# Side-chain substitutions in a minibinder against ribosomal protein eL18

The target was large ribosomal subunit protein eL18 from a Candidatus Helarchaeota archaeon.

Target sequence: MANTVKTTDPRRRRLIRALHKTKRRIWKTVSEFLNKSRSNRIVVNIGKIDVFSENNDIVLIPGKVLSSGELSRSVTIAAFSCSKKARKKILKAGGEFLRIEELLVRNPAGSKVKLLT

Starting binder sequence: VAESKLSAEERRALRELLEAIRELVEFFYLYFPGAPDMAEAVRELERFTAEIKARKAFTPEDFEAEVRRLRQLARRLRRRIVAYFDDDDDDD

Backbone model:
């Protein structure tokens, strides 16, 4: 394999490989972010999602979602992981949380997805 | 209840659902070639979509039931694919 997967986490490894195989740039980009070293991994707080989203958006975070800030929008948020507090805020605003692989199987083409880092 | 041709709204909804399923099936074949335990679910989904595409008319009850079943089959396949990522002893 020309590109080395840098993590031993089985879920992350399988996801990096699946995303890399796609023909869509957005999924290849997500694969690259997920394969970053631990110190370079993406972390996004709810407050940033609120600033950059609108109602009914699909927002993709190639990393972890944390709970700082407030969310007033009904947004579908997809990420590798999400804290319990952040998930609660997402649901309270009328949105939903998906794992990246759940979004991938619902929308393999990646259309109308906003990538946020 | 007499059968009737689908409304414009119903035809659009069905077309969008069938396209989403086509994309899901394409994704399966691209990423999971040779996975026999998922292949049965994919074949069932493909057979059912072909049956729906061949129909010209529905009663309202039949249309709703067929769409619901199609969504259930697609959801089952999606869940099986997602579960693959949680398998903790697969070493490539």
């Amino acid at each position: 394999m020309a590109n080395t997967v840098k993590t031993t986490d089985p879920r992350r490894r399988r996801l990096i490989r699946a995303l890399h195989k796609t023909k869509r740039r957005i999924w290849k980009t997500v694969s690259e972010f997920l394969n970053k070293s631990r110190s370079n991994r993406i972390v996004v707080n709810i407050g940033k999602i609120d600033v950059f989203s609108e109602n009914n958006d699909i927002v993709l975070i190639p990393g972890k979602v944390l709970s700082s800030g407030e969310l007033s929008r009904s947004v579908t948020i997809a990420a590798f992981s999400c804290s319990k507090k952040a998930r609660k805020k997402i649901l309270k605003a009328g949105g939903e949380f998906l794992r990246i692989e759940e979004l991938l199987v619902r929308n393999p083409a990646g259309s109308k997805v906003k990538l946020l880092t | 209840v007499a059968e009737s041709k689908l409304s414009a709204e119903e035809r659009r909804a069905l077309r969008e659902l069938l396209e989403a399923i086509r994309e899901l099936v394409e994704f399966f074949y691209l990423y999971f070639p040779g996975a026999p335990d998922m292949a049965e679910a994919v074949r069932e989904l493909e057979r059912f979509t072909a049956e729906i595409k061949a129909r010209k008319a529905f009663t309202p009850e039949d249309f709703e039931a067929e769409v619901r079943r199609l969504r259930q089959l697609a959801r089952r396949l999606r869940r099986r694919i997602v579960a693959y990522f949680d398998d903790d002893d697969d070493d490539d």

All structures were predicted, and every binding outcome was computed from their interfaces rather than measured.

## Helix 3 and the acidic tail

Binding was evaluated for the binder substitution tyrosine 84 to tryptophan, which was predicted neither to help nor to hurt. Both rings lay against target Arg14, and tryptophan added a backbone hydrogen bond to it without evident benefit. The starting sequence remained the working design.

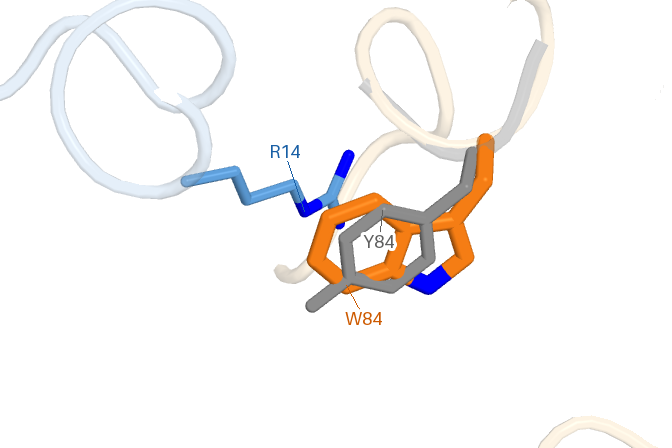
Tyrosine 84 to tryptophan beside target Arg14, with the old side chain gray, the new one orange and target residues blue. These views use one predicted model apiece and draw its polar contacts as dashes; the text goes by what most predictions agree on, which may be fewer bonds.

For leucine 30 to isoleucine, arginine 78 to lysine, phenylalanine 85 to leucine and aspartate 88 to glutamate, predicted binding fell steeply. The variant could not be placed reliably on the target. Binder Phe85 had nestled among target Arg14, Leu15, Ala18 and Glu101, a site leucine might underfill, although no substitution could be blamed individually.

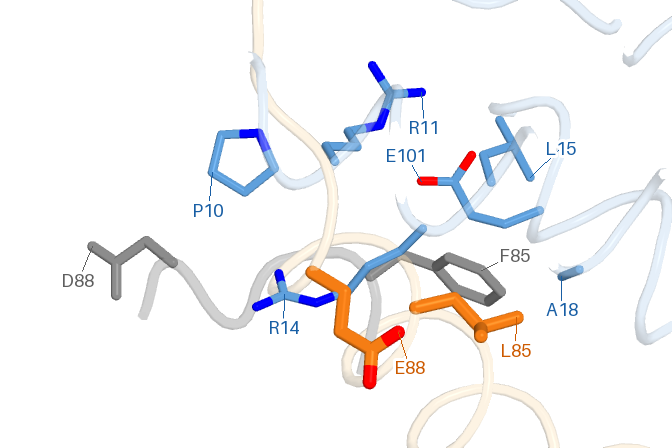
Phenylalanine 85 to leucine and aspartate 88 to glutamate, overlaid on the earlier pose near target Pro10, Arg14, Leu15 and Glu101.

Arginine 78 to lysine, phenylalanine 85 to tryptophan and aspartate 91 to tryptophan, when placed in the working design, shifted predicted binding very unfavorably. No dependable pose emerged. Binder Arg78 had hydrogen-bonded to the backbone of target Val105, and binder Asp91 had formed a salt bridge with target Arg13. Disturbing either, or crowding the site around binder position 85, could have contributed.

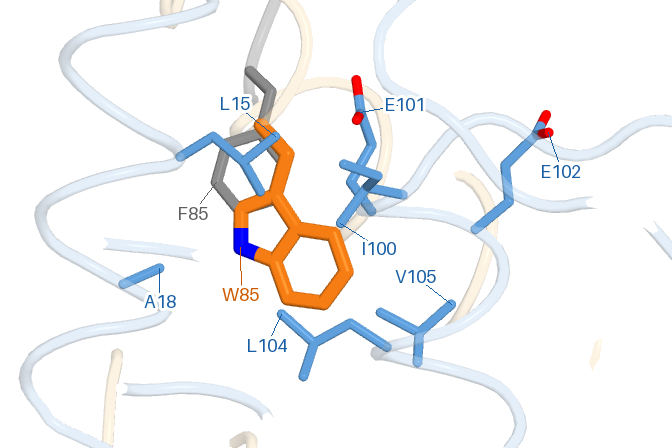
Phenylalanine 85 to tryptophan, overlaid on the earlier pose among target Leu15, Ala18, Glu101 and Leu104.

The next variant combined isoleucine 81 to valine, tyrosine 84 to arginine, phenylalanine 85 to asparagine and aspartate 89 to glutamate, and was predicted to hurt binding severely. Its position on the target was uncertain. It shortened a side chain touching target Val105, set a positive charge beside target Arg14 and made binder position 85 polar, each a plausible liability.

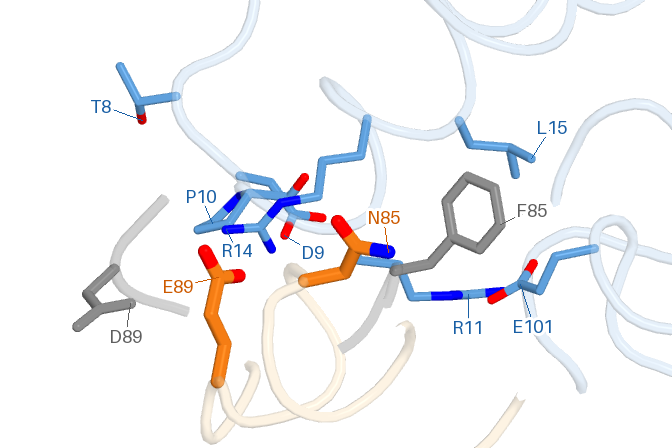
Phenylalanine 85 to asparagine and aspartate 89 to glutamate, overlaid on the earlier pose near target Arg11, Arg14, Leu15 and Glu101.

## Helix 1 and its neighbors at the interface

With phenylalanine 27 to valine, tyrosine 31 to isoleucine and aspartate 88 to tryptophan, predicted binding moved downward. Binder Phe27 had covered target Leu104 and Pro108, which valine might not reach. Binder Tyr31 had touched target Ala18 and Lys21 and hydrogen-bonded to the backbone of target Arg14. Without a trustworthy pose, the cause remained open.

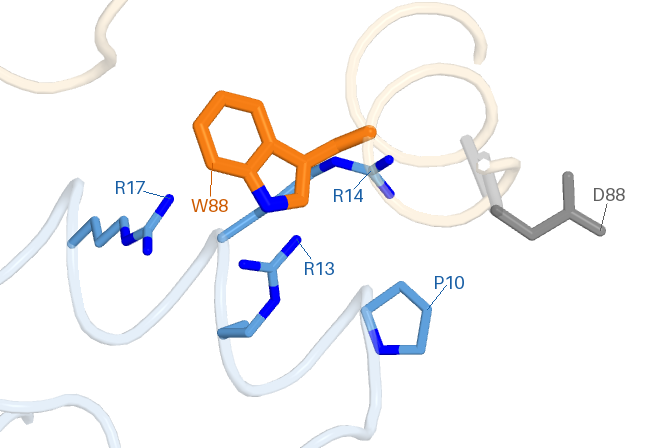
Aspartate 88 to tryptophan, overlaid on the earlier pose near target Pro10, Arg13, Arg14 and Arg17.

Aspartate 88 to methionine alone shifted predicted binding sharply for the worse. The complex lost its defined arrangement, although the aspartate had only grazed target Pro10 and Arg14. Such light contact did not explain the loss, but a short acidic side chain may suit this arginine-rich surface. The earlier variants that altered this position could have suffered similarly.

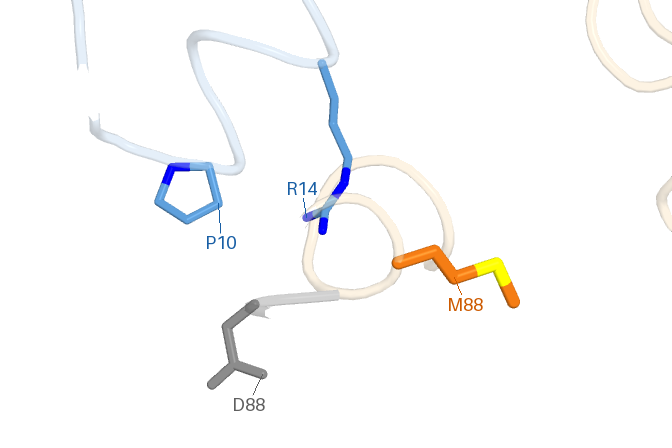
Aspartate 88 to methionine, overlaid on the earlier pose beside target Pro10 and Arg14.

Binding was next evaluated for tyrosine 29 to arginine, leucine 30 to aspartate and arginine 78 to glutamine, which together were predicted to help. Binder position 29 stayed clear of the target, while Asp30 brushed target Lys21 and Lys23. Binder Gln78 kept the hydrogen bond and packing with target Val105 but no longer leaned on target Arg106. Less positive charge near these basic residues may have helped, though no substitution was isolated. This variant became the working design.

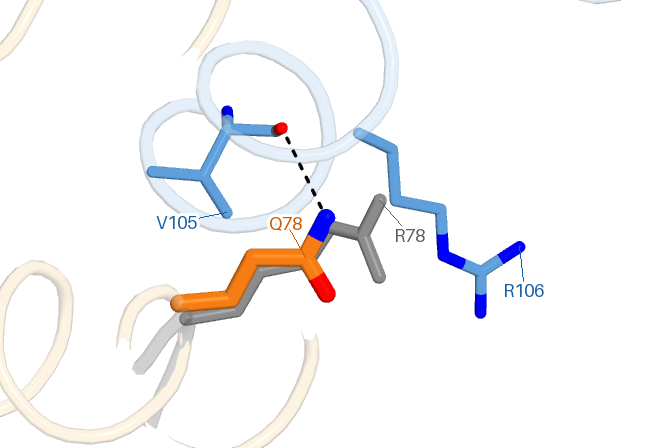
Arginine 78 to glutamine beside target Val105 and Arg106.

Aspartate 30 to glutamine, tyrosine 84 to glutamine and aspartate 86 to tyrosine sent predicted binding far downward. No reliable pose remained. The variant removed a ring that had rested on target Arg14, along with acidic groups lying near target lysines and Arg14, so both packing and charge attraction may have weakened.

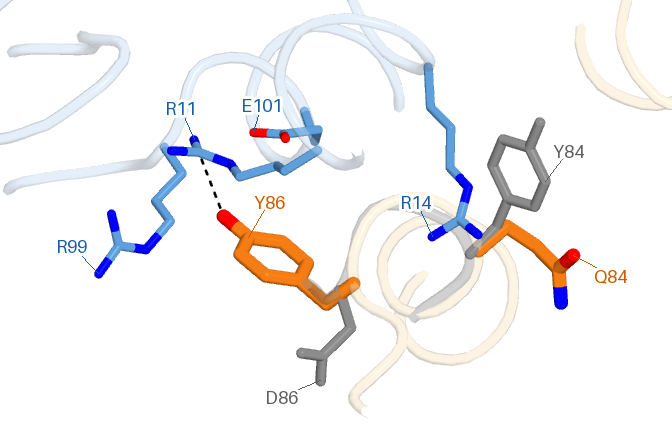
Aspartate 86 to tyrosine and tyrosine 84 to glutamine near target Arg11, Arg14, Arg99 and Glu101.

Tyrosine 31 to glutamate, valine 82 to isoleucine, tyrosine 84 to asparagine and aspartate 86 to glutamate, introduced together, shifted predicted binding very unfavorably. The binding mode was unresolved. Binder position 84 again lost its ring, and a charge now occupied position 31, which had faced the nonpolar target Ala18. Either might have been costly.

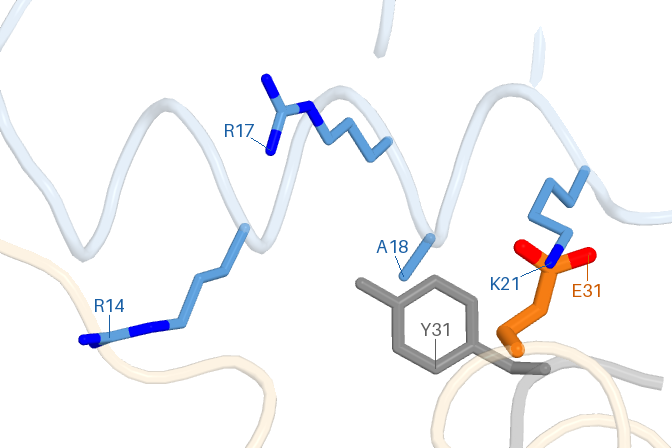
Tyrosine 31 to glutamate, overlaid on the earlier pose near target Arg14, Arg17, Ala18 and Lys21.

Tyrosine 31 to alanine was evaluated alone and was predicted to help binding greatly. Alanine kept the contact with target Ala18 and gave up target Lys21, while binder Asp30 now packed against target Lys23 and formed a salt bridge with it. Removing the ring probably let helix 1 settle more favorably, something the bulkier isoleucine and glutamate may not have allowed. The alanine was carried forward.

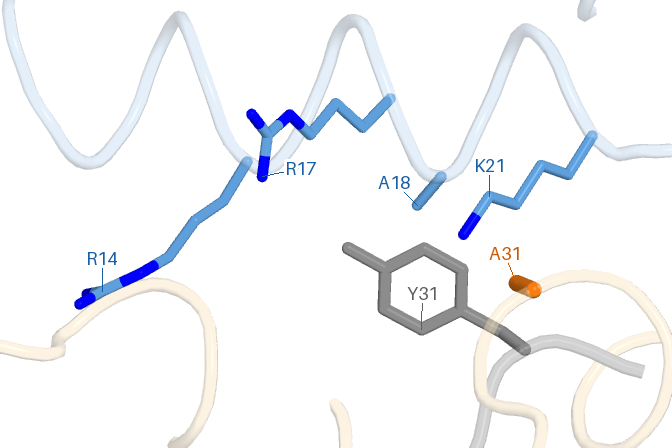
Tyrosine 31 to alanine near target Arg14, Arg17, Ala18 and Lys21.

## The loops following helices 1 and 3

For phenylalanine 27 to tyrosine, phenylalanine 32 to methionine, phenylalanine 85 to leucine and aspartate 87 to asparagine, predicted binding dropped steeply. The variant found no convincing placement. It added a hydroxyl to the ring touching target Thr22 and Leu104, shrank binder Phe85 and neutralized an acid beside target Arg14, and these effects could not be separated.

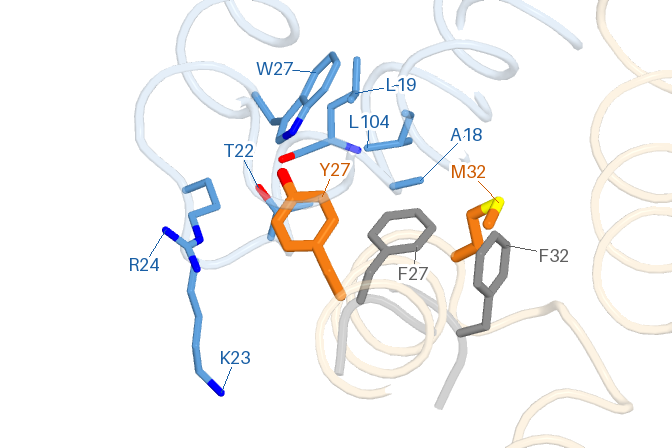
Phenylalanine 27 to tyrosine and phenylalanine 32 to methionine, overlaid on the earlier pose near target Ala18, Thr22 and Leu104.

Aspartate 87 to arginine, when placed in the working design, shifted predicted binding strongly for the worse. The arginine still touched target Arg14 and made a backbone hydrogen bond to it, but brought like charges together. Binder Asp30 lost its salt bridge and Gln78 its hydrogen bond, and gains elsewhere, including a salt bridge from binder Glu23 to target Arg24, did not compensate. Local repulsion appeared to have unsettled the wider interface.

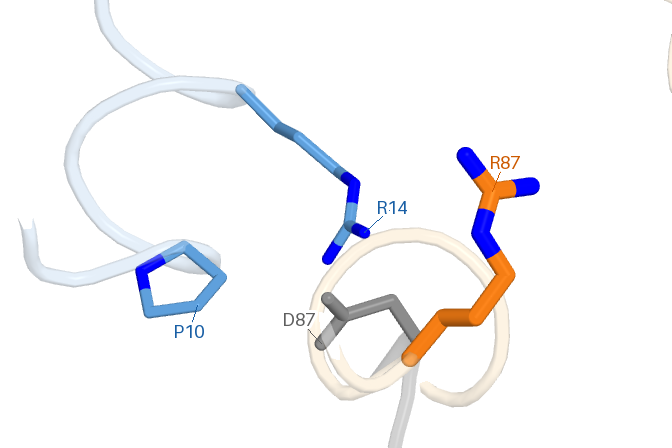
Aspartate 87 to arginine beside target Pro10 and Arg14.

## The surface around target Val105 and Pro108

Binding was evaluated for leucine 24 to glutamate, phenylalanine 27 to tyrosine, phenylalanine 32 to leucine and glutamine 78 to arginine, which were predicted to hurt it badly. The pose became unreliable. Binder Leu24 had lain against target Val105 and Pro108, a nonpolar patch where a carboxylate would probably be costly to bury, though the other substitutions may have shared responsibility.

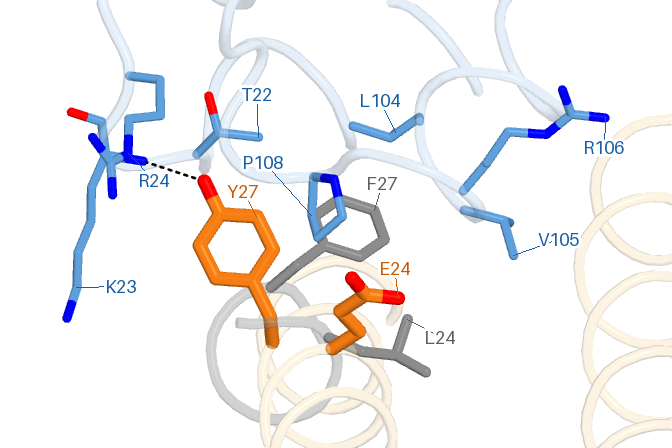
Phenylalanine 27 to tyrosine and leucine 24 to glutamate near target Thr22, Leu104, Val105 and Pro108.

With alanine 20 to asparagine, glutamate 23 to alanine, phenylalanine 28 to valine and tyrosine 84 to tryptophan, predicted binding moved upward. Binder Asn20 gained a hydrogen bond to the backbone of target Arg106, and binder Ala23 touched target Ala109 as well as Pro108. Binder Glu26 gained a salt bridge with target Arg24, while Phe27 traded target Thr22 for Ala18. Binder Val28 made no steady contact, and Trp84 had been neutral on its own, suggesting that positions 20 and 23 mattered more. All four substitutions entered the working design.

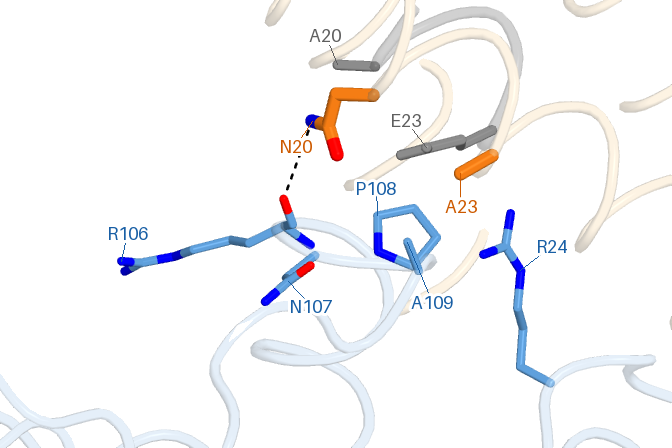
Glutamate 23 to alanine and alanine 20 to asparagine near target Arg106, Pro108 and Ala109.

Valine 82 to leucine left predicted binding about where it was. Leucine touched the same target residues, Glu101, Glu102 and Val105. Packing gained by binder Phe27 and Phe85 was perhaps offset by binder Leu24 leaving target Val105. Valine was retained.

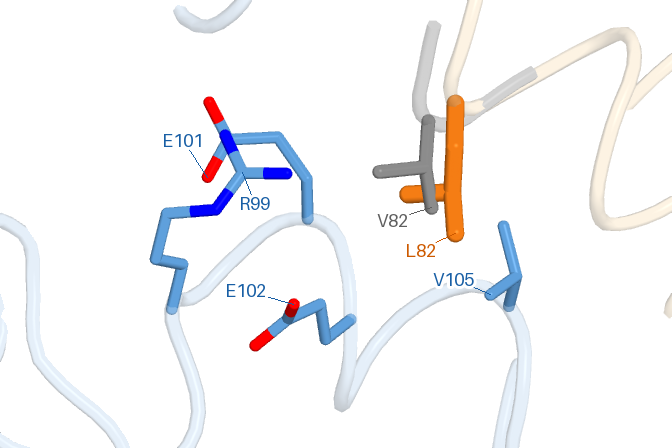
Valine 82 to leucine near target Arg99, Glu101, Glu102 and Val105.

Glutamate 19 to glutamine, valine 25 to isoleucine and arginine 47 to alanine were together predicted neither to help nor to hurt. None of these positions engaged the target steadily before or after, although binder Ala23 slipped away from target Ala109. The working design was unchanged.

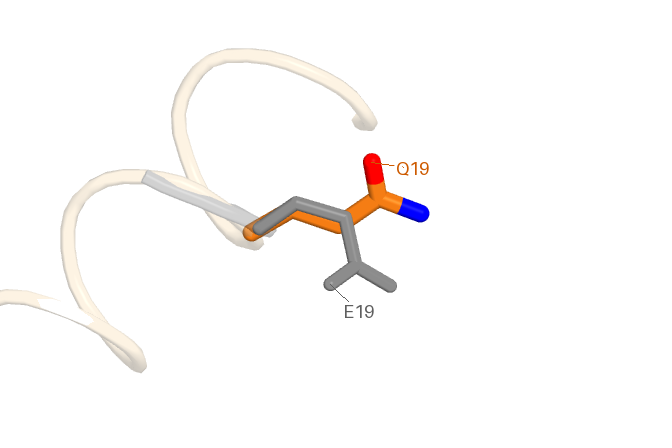
Glutamate 19 to glutamine, with no target residue near enough to be drawn.

## The interface as a whole

The best design carried Asn20, Ala23, Val28, Arg29, Asp30, Ala31, Gln78 and Trp84. Its interface was confidently modelled, and its predicted binding was far better than at the start.

Final binder sequence: VAESKLSAEERRALRELLENIRALVEFVRDAFPGAPDMAEAVRELERFTAEIKARKAFTPEDFEAEVRRLRQLARRLQRRIVAWFDDDDDDD

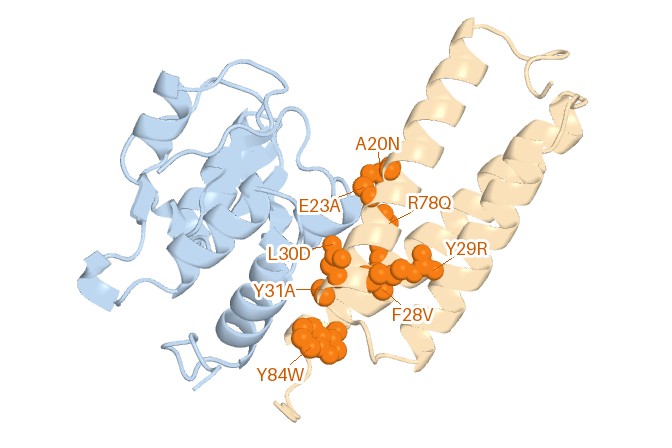
The final complex, with the target pale blue, the binder pale orange and side chains differing from the start as orange spheres.

The predictions favored a nonpolar center, with binder Leu24, Phe27, Ile81, Val82 and Phe85 covering target Leu15, Ala18, Leu104, Val105 and Pro108. Every variant replacing Phe27 or Phe85 fared worse, though always alongside other substitutions. Binder position 82 accepted valine or leucine, and position 84 accepted tyrosine or tryptophan against target Arg14. The clearest gain came from a small side chain, alanine, at binder position 31.

Around this center, the predictions favored alanine at binder position 23, neutral hydrogen-bonding residues at 20 and 78 facing the target backbone, and acids facing basic target residues. Binder Glu26 paired with target Arg24, Asp30 with Lys23, Asp86 with Arg99, and Asp90 with Arg13 and Arg14. They argued most directly against positive charge at binder position 87, replacing Asp88 with a nonpolar residue and keeping a bulky ring at 31, and more tentatively against polar residues in the center.